# Fitting a minibinder to the bleomycin resistance protein

An aspartate on one helix of the bacterial bleomycin resistance protein keeps varied company. It hydrogen-bonds to a serine, a tryptophan and the loop backbone of an 88-residue minibinder, while sitting close to a binder glutamate that shares its negative charge.

Target sequence: MKFNKTIPELPVFNLEQSKQFYLDVLKFKVEYERLEEHFVFLSKDGNQVMLEEIHDSGWNTAELTYPLGRGINLSFEISAIDSFYQEIVSKEVPLFREITISRYEGADGLIVQKEFLIQDPNGYLLRFTD

Starting binder: GKVEFLATASKSELSDKAWLFLSVKKNGATPMTAPLVPSIDDLNNEDIIRALLVQLGVNPDAELEIEPTKSPTGKPAKKVTVDEKDVQ

The two are predicted to dock like this:
Amino acid sequence: MKFNKTIPELPVFNLEQSKQFYLDVLKFKVEYERLEEHFVFLSKDGNQVMLEEIHDSGWNTAELTYPLGRGINLSFEISAIDSFYQEIVSKEVPLFREITISRYEGADGLIVQKEFLIQDPNGYLLRFTD
Amino acid sequence: GKVEFLATASKSELSDKAWLFLSVKKNGATPMTAPLVPSIDDLNNEDIIRALLVQLGVNPDAELEIEPTKSPTGKPAKKVTVDEKDVQ
Repeated sequence: MKFNKTIPELPVFNLEQSKQFYLDVLKFKVEYERLEEHFVFLSKDGNQVMLEEIHDSGWNTAELTYPLGRGINLSFEISAIDSFYQEIVSKEVPLFREITISRYEGADGLIVQKEFLIQDPNGYLLRFTD
Repeated sequence: GKVEFLATASKSELSDKAWLFLSVKKNGATPMTAPLVPSIDDLNNEDIIRALLVQLGVNPDAELEIEPTKSPTGKPAKKVTVDEKDVQ
């Protein structure tokens, strides 16, 4: 397996709950896990993230309280965004932002991009784009 | 004023449990919590709803007004209303 050059590691309140949300709701898959160390490595469409359950020996720079990830968002490029969005809606997942079509001029002509956003159970803001 | 929360539920595809989503639109954001619960029927469990509201900053002693409603896809849902003074 080839690791991306940047891979976020997200501390989470409950690893089993978060893992189930990413697998069941978001359709990520497990690449690697060390359950005895409360760690899982996930992927979807070439995107990679790590989840680790919050613990006292962790590299926490301050106390972690809901919502996690304040001020950031993680952007995931998805190859079939319309069908993915419809799956998310059909599962009753609250939307931070509904799917939006943006059109803007780039260096090589018109750029058209679809995106929507949700929060995960820890509060991490997830942006999905085509 | 009043603050409205929406509770929705859907079956897990990978287990025999259900996702219970509780969310609110606040200041251009939609904070939410999403535990796995034993079944879709836990949408009717006021103790679970209260525990989730507390996770989202609601006073544990708040008076809850719970009404049936429809989810965005037309499925059974709950609208939960609390006084703004009880929300952080």

That aspartate is the target's Asp24. The site extends to target loops carrying Tyr66, Glu92, Pro94, Phe96 and Pro121, and the binder covers it mostly with beta strands.

All structures and binding changes described here are computed, and none has been checked by measurement. Each trial is compared with the reference, the best design so far, and its substitutions carry forward only if they improve on it.

## Trial 1: M32Y

M32Y, in the binder's third strand, is predicted to be tolerated, with no gain. Met32 rests against the target's Phe21 and Pro94, whereas tyrosine keeps only the backbone hydrogen bond to target Tyr66. The contacts do not explain why the lost packing costs so little.

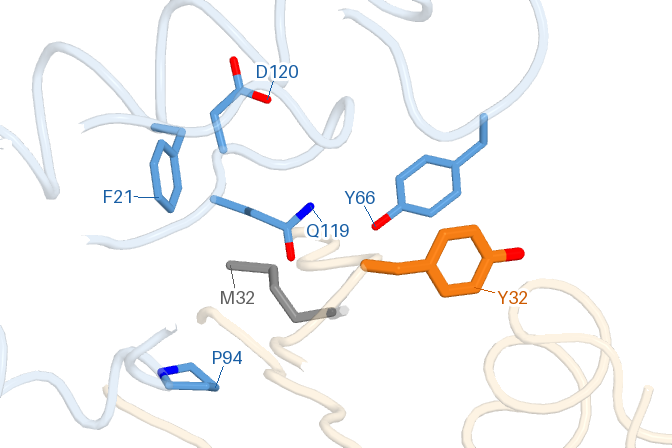
M32Y, with the old side chain in gray, the new one in orange, and target residues including Phe21, Tyr66 and Pro94 in blue. Only one of the repeated predictions is pictured each time, with dashes for its possible hydrogen bonds; the text counts only contacts that most of the models share.

## Trial 2: A34L

Further along that strand, A34L is expected to neither help nor hurt. Leucine gives up alanine's contact with target Pro121 but keeps the backbone hydrogen bond to target Gln17. The extra hydrophobic bulk finds no new partner.

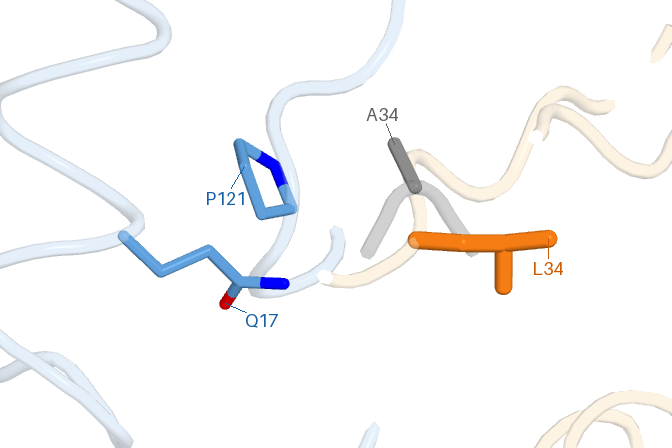
A34L beside the target's Gln17 and Pro121.

## Trial 3: L14V

With the loop substitution L14V, the design is predicted to bind about as well as the reference. Leu14 lies against target Leu23 and Asp24, while the shorter valine reaches only Asp24. Binder Pro31 meanwhile settles against target Tyr66, which may offset the loss.

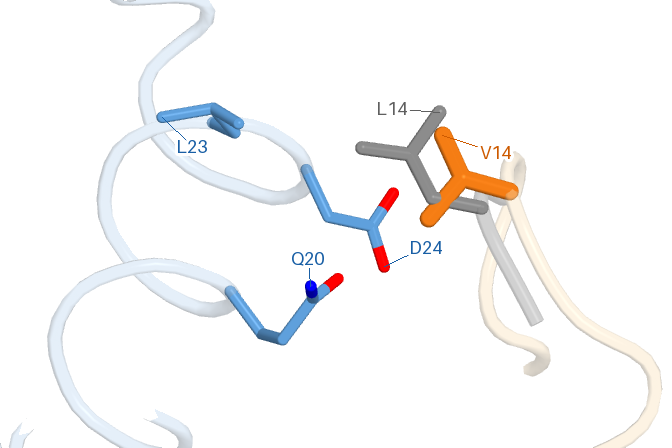
L14V near the target's Gln20, Leu23 and Asp24.

## Trial 4: F21L and A29L

Together, F21L in the second strand and A29L in the third are predicted to be very damaging. The binder's Phe21 spans target Glu92, Val93 and Pro94. Leucine loses Glu92, and binder Thr8 also loses its hydrogen bond to that residue's backbone. Binder Leu29 meets target Phe96, as alanine does.

New packing by binder Pro31 and Met32 does not compensate. Losing the broad aromatic ring is a plausible cause, but neither substitution is tested alone.

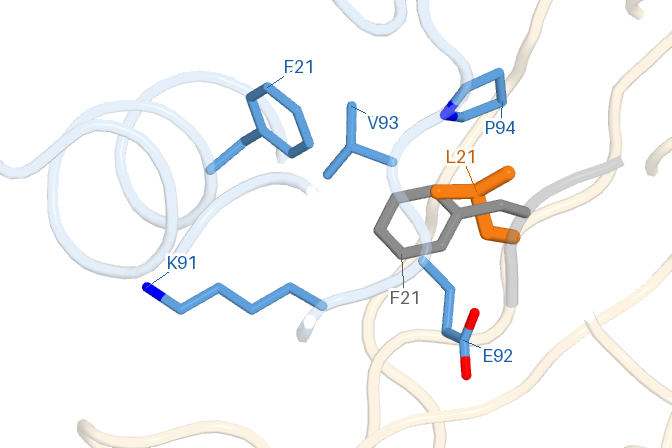
The binder's F21L with target Glu92, Val93 and Pro94.

## Trial 5: W19V

W19V, in the second strand, is expected to hurt badly. Tryptophan covers the target's Gln20, Phe21 and Val25 and hydrogen-bonds to Asp24. Valine merely grazes Asp24, and binder Ala34 loses its backbone bond to target Gln17. A small aliphatic side chain apparently cannot replace a large ring that offers both a packing surface and a hydrogen-bond donor.

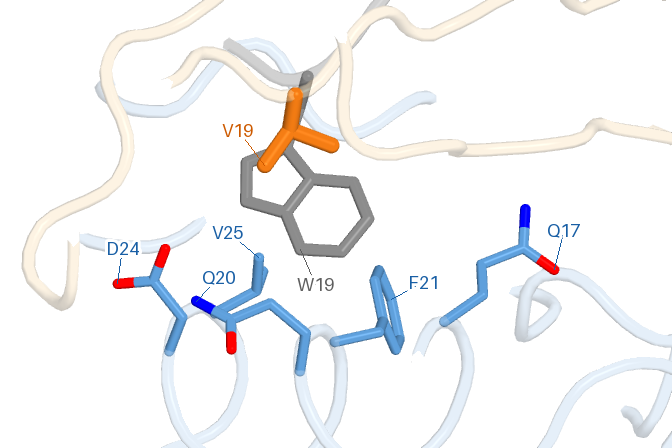
W19V among the target's Gln20, Phe21, Asp24 and Val25.

## Trial 6: M32F

The M32F design is predicted to bind better and becomes the reference. Phenylalanine preserves methionine's contacts with target Phe21, Pro94 and Tyr66, and also reaches Gln119, Asp120 and Pro121. This wider packing probably helps in the present setting. Tyrosine brings no such gain, perhaps because its hydroxyl is awkward to accommodate in the same orientation.

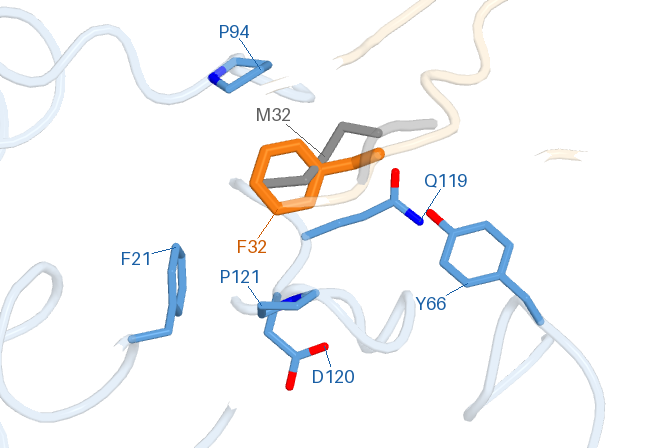
M32F with target Phe21, Tyr66, Pro94, Gln119, Asp120 and Pro121.

## Trial 7: V24R and P72K

Combining V24R in the second strand with P72K in a loop is predicted to be severely damaging. In the reference, binder Val24 has no lasting contact with the target, and binder Pro72 only brushes target Glu92. The variant cannot be placed reliably on the target, so its contacts are unknown. Replacing a strand-favoring valine and a rigid proline with long, charged residues might disturb the binder's own fold.

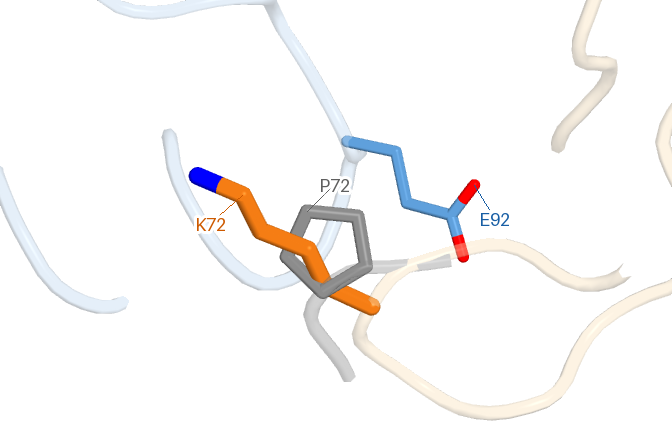
P72K near the target's Glu92.

## Trial 8: E13D

The loop substitution E13D is predicted to be neutral. Like glutamate, aspartate forms salt bridges with target Lys27 and Lys91 and a backbone hydrogen bond to target Asp24. Shortening the side chain also leaves its negative charge close to Asp24, so attraction and repulsion seem to balance as before.

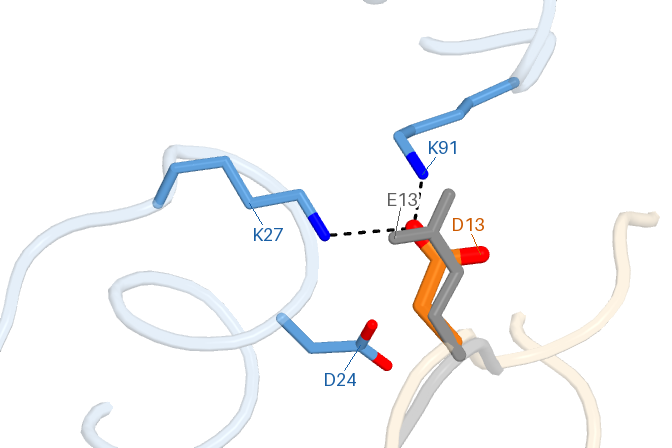
E13D with the target's Asp24, Lys27 and Lys91.

## Trial 9: K75H

K75H, in the fifth strand, is expected to hurt. Lysine skims the target's Ser90 and Glu92, while histidine makes a hydrogen bond to Glu92. Elsewhere, however, binder Leu14 loses its backbone bond to target Asp24, and binder Phe32 parts from target Phe21 and Pro121. These losses may outweigh the local gain.

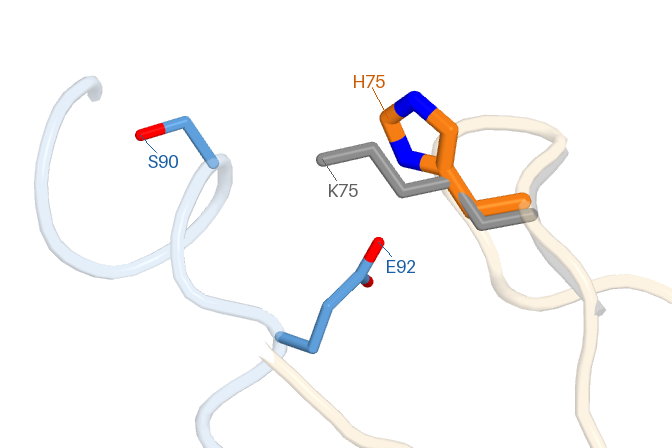
K75H beside the target's Ser90 and Glu92.

## Trial 10: P31Q

With P31Q in its third strand, the design is predicted to bind worse. Glutamine lies against target Tyr66, which proline only grazes. Yet packing is lost between binder Trp19 and target Asp24, between the Phe21 residues of the two chains, and between binder Phe32 and target Pro121. The new contact appears to come at the expense of the binder's aromatic residues.

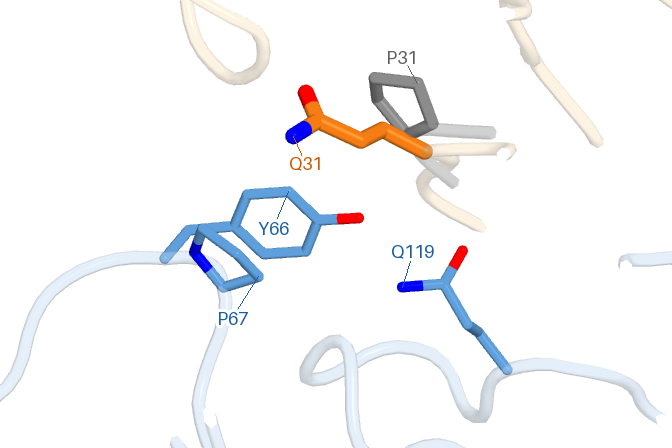
P31Q near the target's Tyr66, Pro67 and Gln119.

## Trial 11: P31V and P35L

The third-strand pair P31V and P35L is predicted to be advantageous, and both join Phe32 in the reference. Binder Val31 makes fuller contact with target Tyr66, while Leu35, like the proline before it, hardly meets target Gln17. Hydrogen bonds appear along the strand, from binder Thr30 and Thr33 to the backbones of target Leu95 and Pro121, respectively, and from the backbone of binder Leu36 to target Gln17.

In exchange, binder Thr8, Trp19 and Phe21 give up some contact. Proline restricts the backbone and lacks an amide hydrogen, so these replacements may let the strand lie more comfortably, though neither can be credited separately.

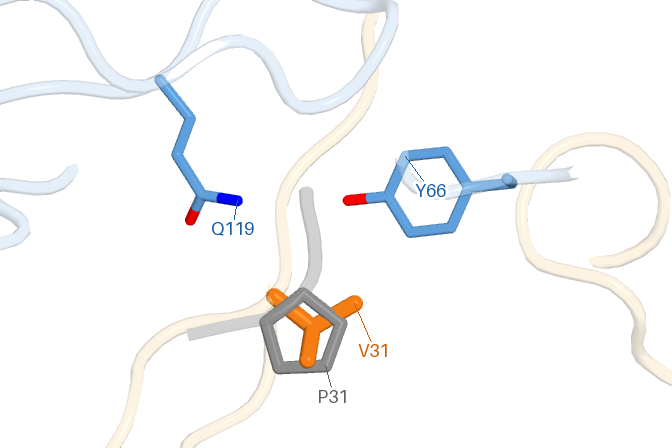
P31V with the target's Tyr66 and Gln119.

## Trial 12: F32P

F32P is predicted to be damaging. Proline keeps the backbone bond to target Tyr66 and still meets Pro94 and Gln119, but loses the target's Phe21, Asp120 and Pro121. Binder Thr33 also loses its bond to Pro121. Although binder Thr8, Phe21 and Thr73 regain contacts, a proline here probably strains the strand.

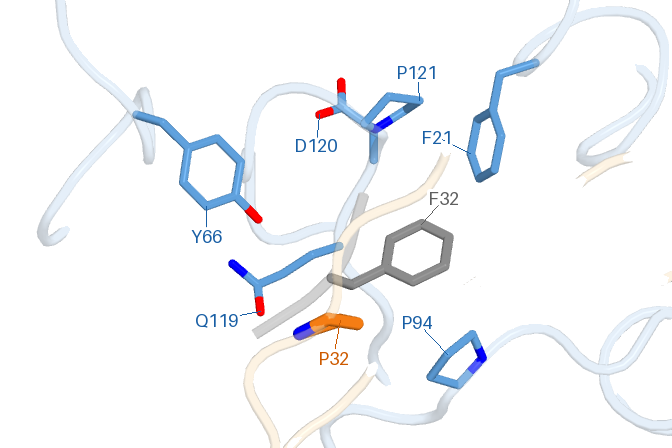
F32P among target residues including Phe21, Pro94, Gln119 and Pro121.

## Trial 13: S10Y and T30I

S10Y in the first strand and T30I in the third are together expected to hurt. The binder's Ser10 and Thr30 hydrogen-bond to the target backbone at Lys91 and Leu95. Their replacements offer only packing, tyrosine against target Lys91 and isoleucine against target Pro94.

Binder Glu13 also loses its salt bridge to Lys91, and binder Leu14 its backbone bond to target Asp24. Short hydroxyl side chains seem suited to this exposed backbone, though the two effects cannot be separated.

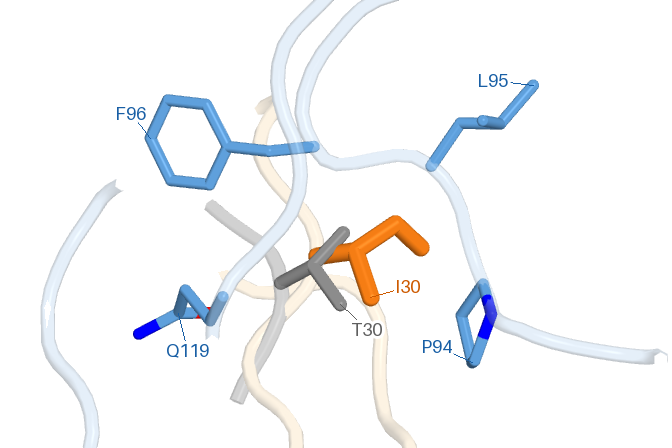
T30I near the target's Pro94, Leu95 and Phe96.

## Trial 14: F32M

With F32M, the design is predicted to bind better, and it becomes the reference. Methionine loses the ring's contacts with target Phe21, Asp120 and Pro121, but retains Tyr66, Pro94 and Gln119 and adds a backbone hydrogen bond to Gln119. Binder Thr8 recovers its bond to target Glu92, and binder Trp19 and Phe21 gain packing, while Thr30 lets go of target Leu95.

This reverses trial 6, but the binder now carries Val31 and Leu35. With the nearby prolines gone, flexible methionine may let the strand seat itself better than a rigid ring does.

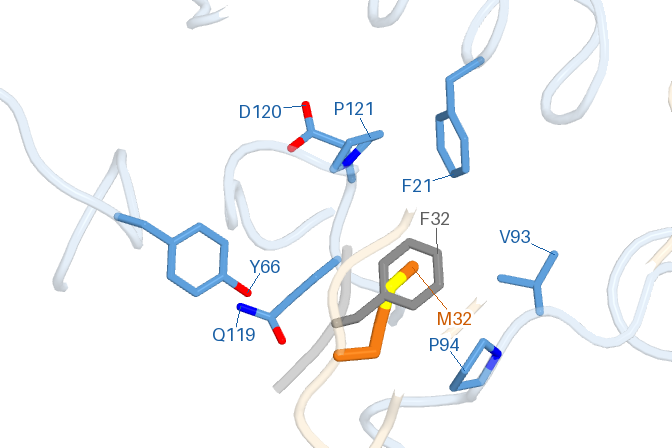
F32M with target residues including Tyr66, Pro94 and Gln119.

## Trial 15: L14D and S71T

Pairing L14D in a loop with S71T in the fourth strand is predicted to be damaging. Aspartate loses leucine's hold on target Leu23 and Asp24, plausibly because Asp24 repels it. Threonine keeps serine's hydrogen bond to target Glu92 and adds packing there.

Binder Lys75 gains contacts with target Ser90 and Glu92, but binder Thr73 loses packing and Glu13 loses its salt bridge to target Lys91. The aspartate is the likelier culprit, although it is not tested alone.

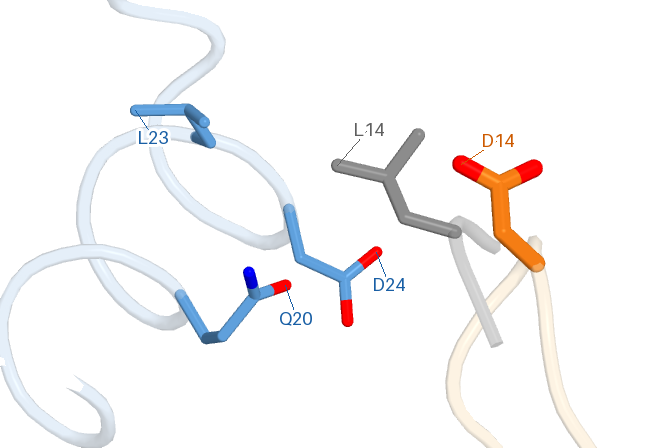
L14D beside the target's Gln20, Leu23 and Asp24.

## Trial 16: A29G

A29G is predicted to be tolerated without benefit, so alanine stays. Removing its methyl group leaves only a glancing contact with target Phe96. A new backbone hydrogen bond from binder Gly28 to target Arg97, along with binder Lys75 resting against target Glu92, may make up the difference.

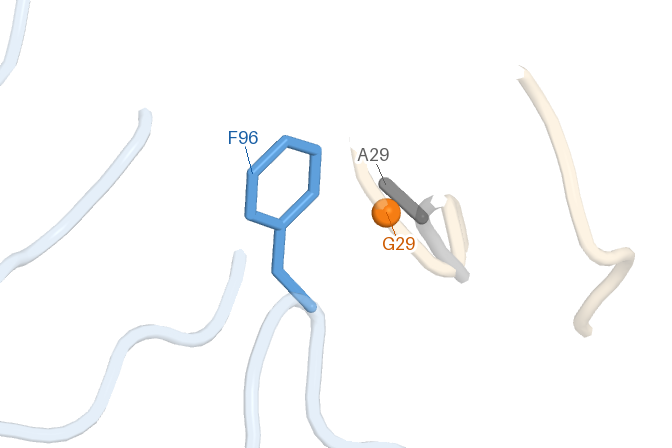
A29G next to the target's Phe96.

## Trial 17: V31N and M32T

The design with V31N and M32T is predicted to bind worse. In the reference, binder Val31 leans on target Phe96, whereas the polar asparagine only skims target Tyr66 and Gln119. Threonine keeps methionine's backbone bonds and its contact with target Pro94, but loses the packing against Gln119. The backbone bond between binder Thr30 and target Phe96 also disappears. Together, the substitutions seem to loosen this part of the strand.

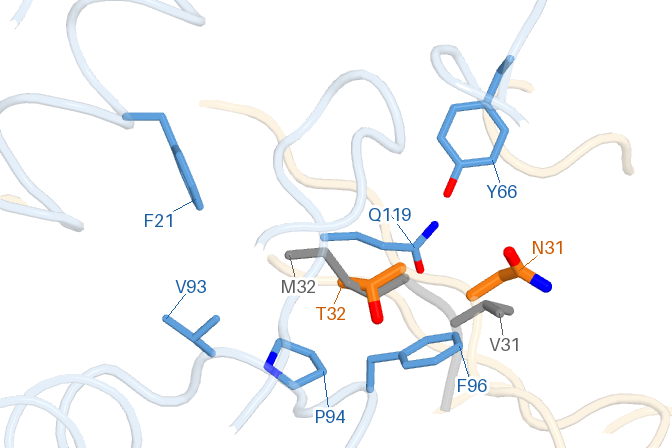
V31N and M32T with target Tyr66, Pro94, Phe96 and Gln119.

## The design with P31V and P35L

The best design is the reference from trial 14. It differs from the start only by P31V and P35L, yet is predicted to bind far better.

Final binder: GKVEFLATASKSELSDKAWLFLSVKKNGATVMTALLVPSIDDLNNEDIIRALLVQLGVNPDAELEIEPTKSPTGKPAKKVTVDEKDVQ

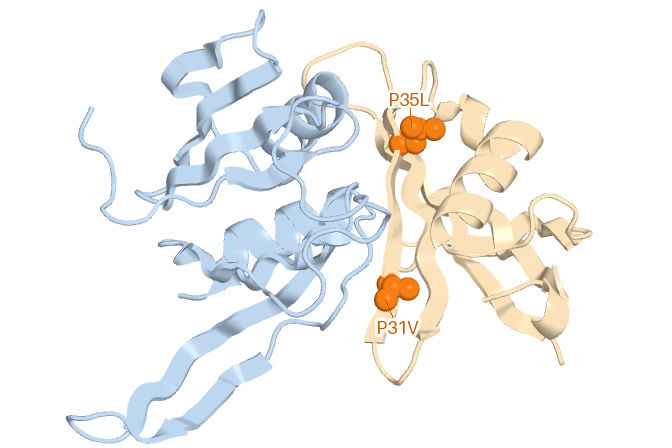
The final complex, with the target in pale blue, the binder in pale orange and the P31V and P35L side chains as orange spheres.

## What this target wants from a binder

Around the target's Asp24, the predictions favor a large ring with a hydrogen-bond donor, as binder Trp19 provides. They also favor a hydrophobic residue at binder position 14, where leucine and valine both serve. Either acidic residue at position 13 can pair with target Lys27 and Lys91.

Along the target's Lys91 to Phe96 stretch, the favored designs keep an aromatic Phe21 and small hydroxyl residues at binder positions 10 and 30, though this evidence comes from paired substitutions. The binder's third strand fares best with Val31 and Leu35 together and its backbone available for hydrogen bonds. Position 32 suits a sizeable hydrophobic side chain, phenylalanine when the nearby prolines are present and methionine once they are gone.

The predictions argue against shrinking the binder's Trp19 or placing proline at position 32. More tentatively, they disfavor an acid at position 14 and paired positive charges at positions 24 and 72. They also warn against gaining a local contact, as binder His75 and Gln31 do, while established packing slips elsewhere.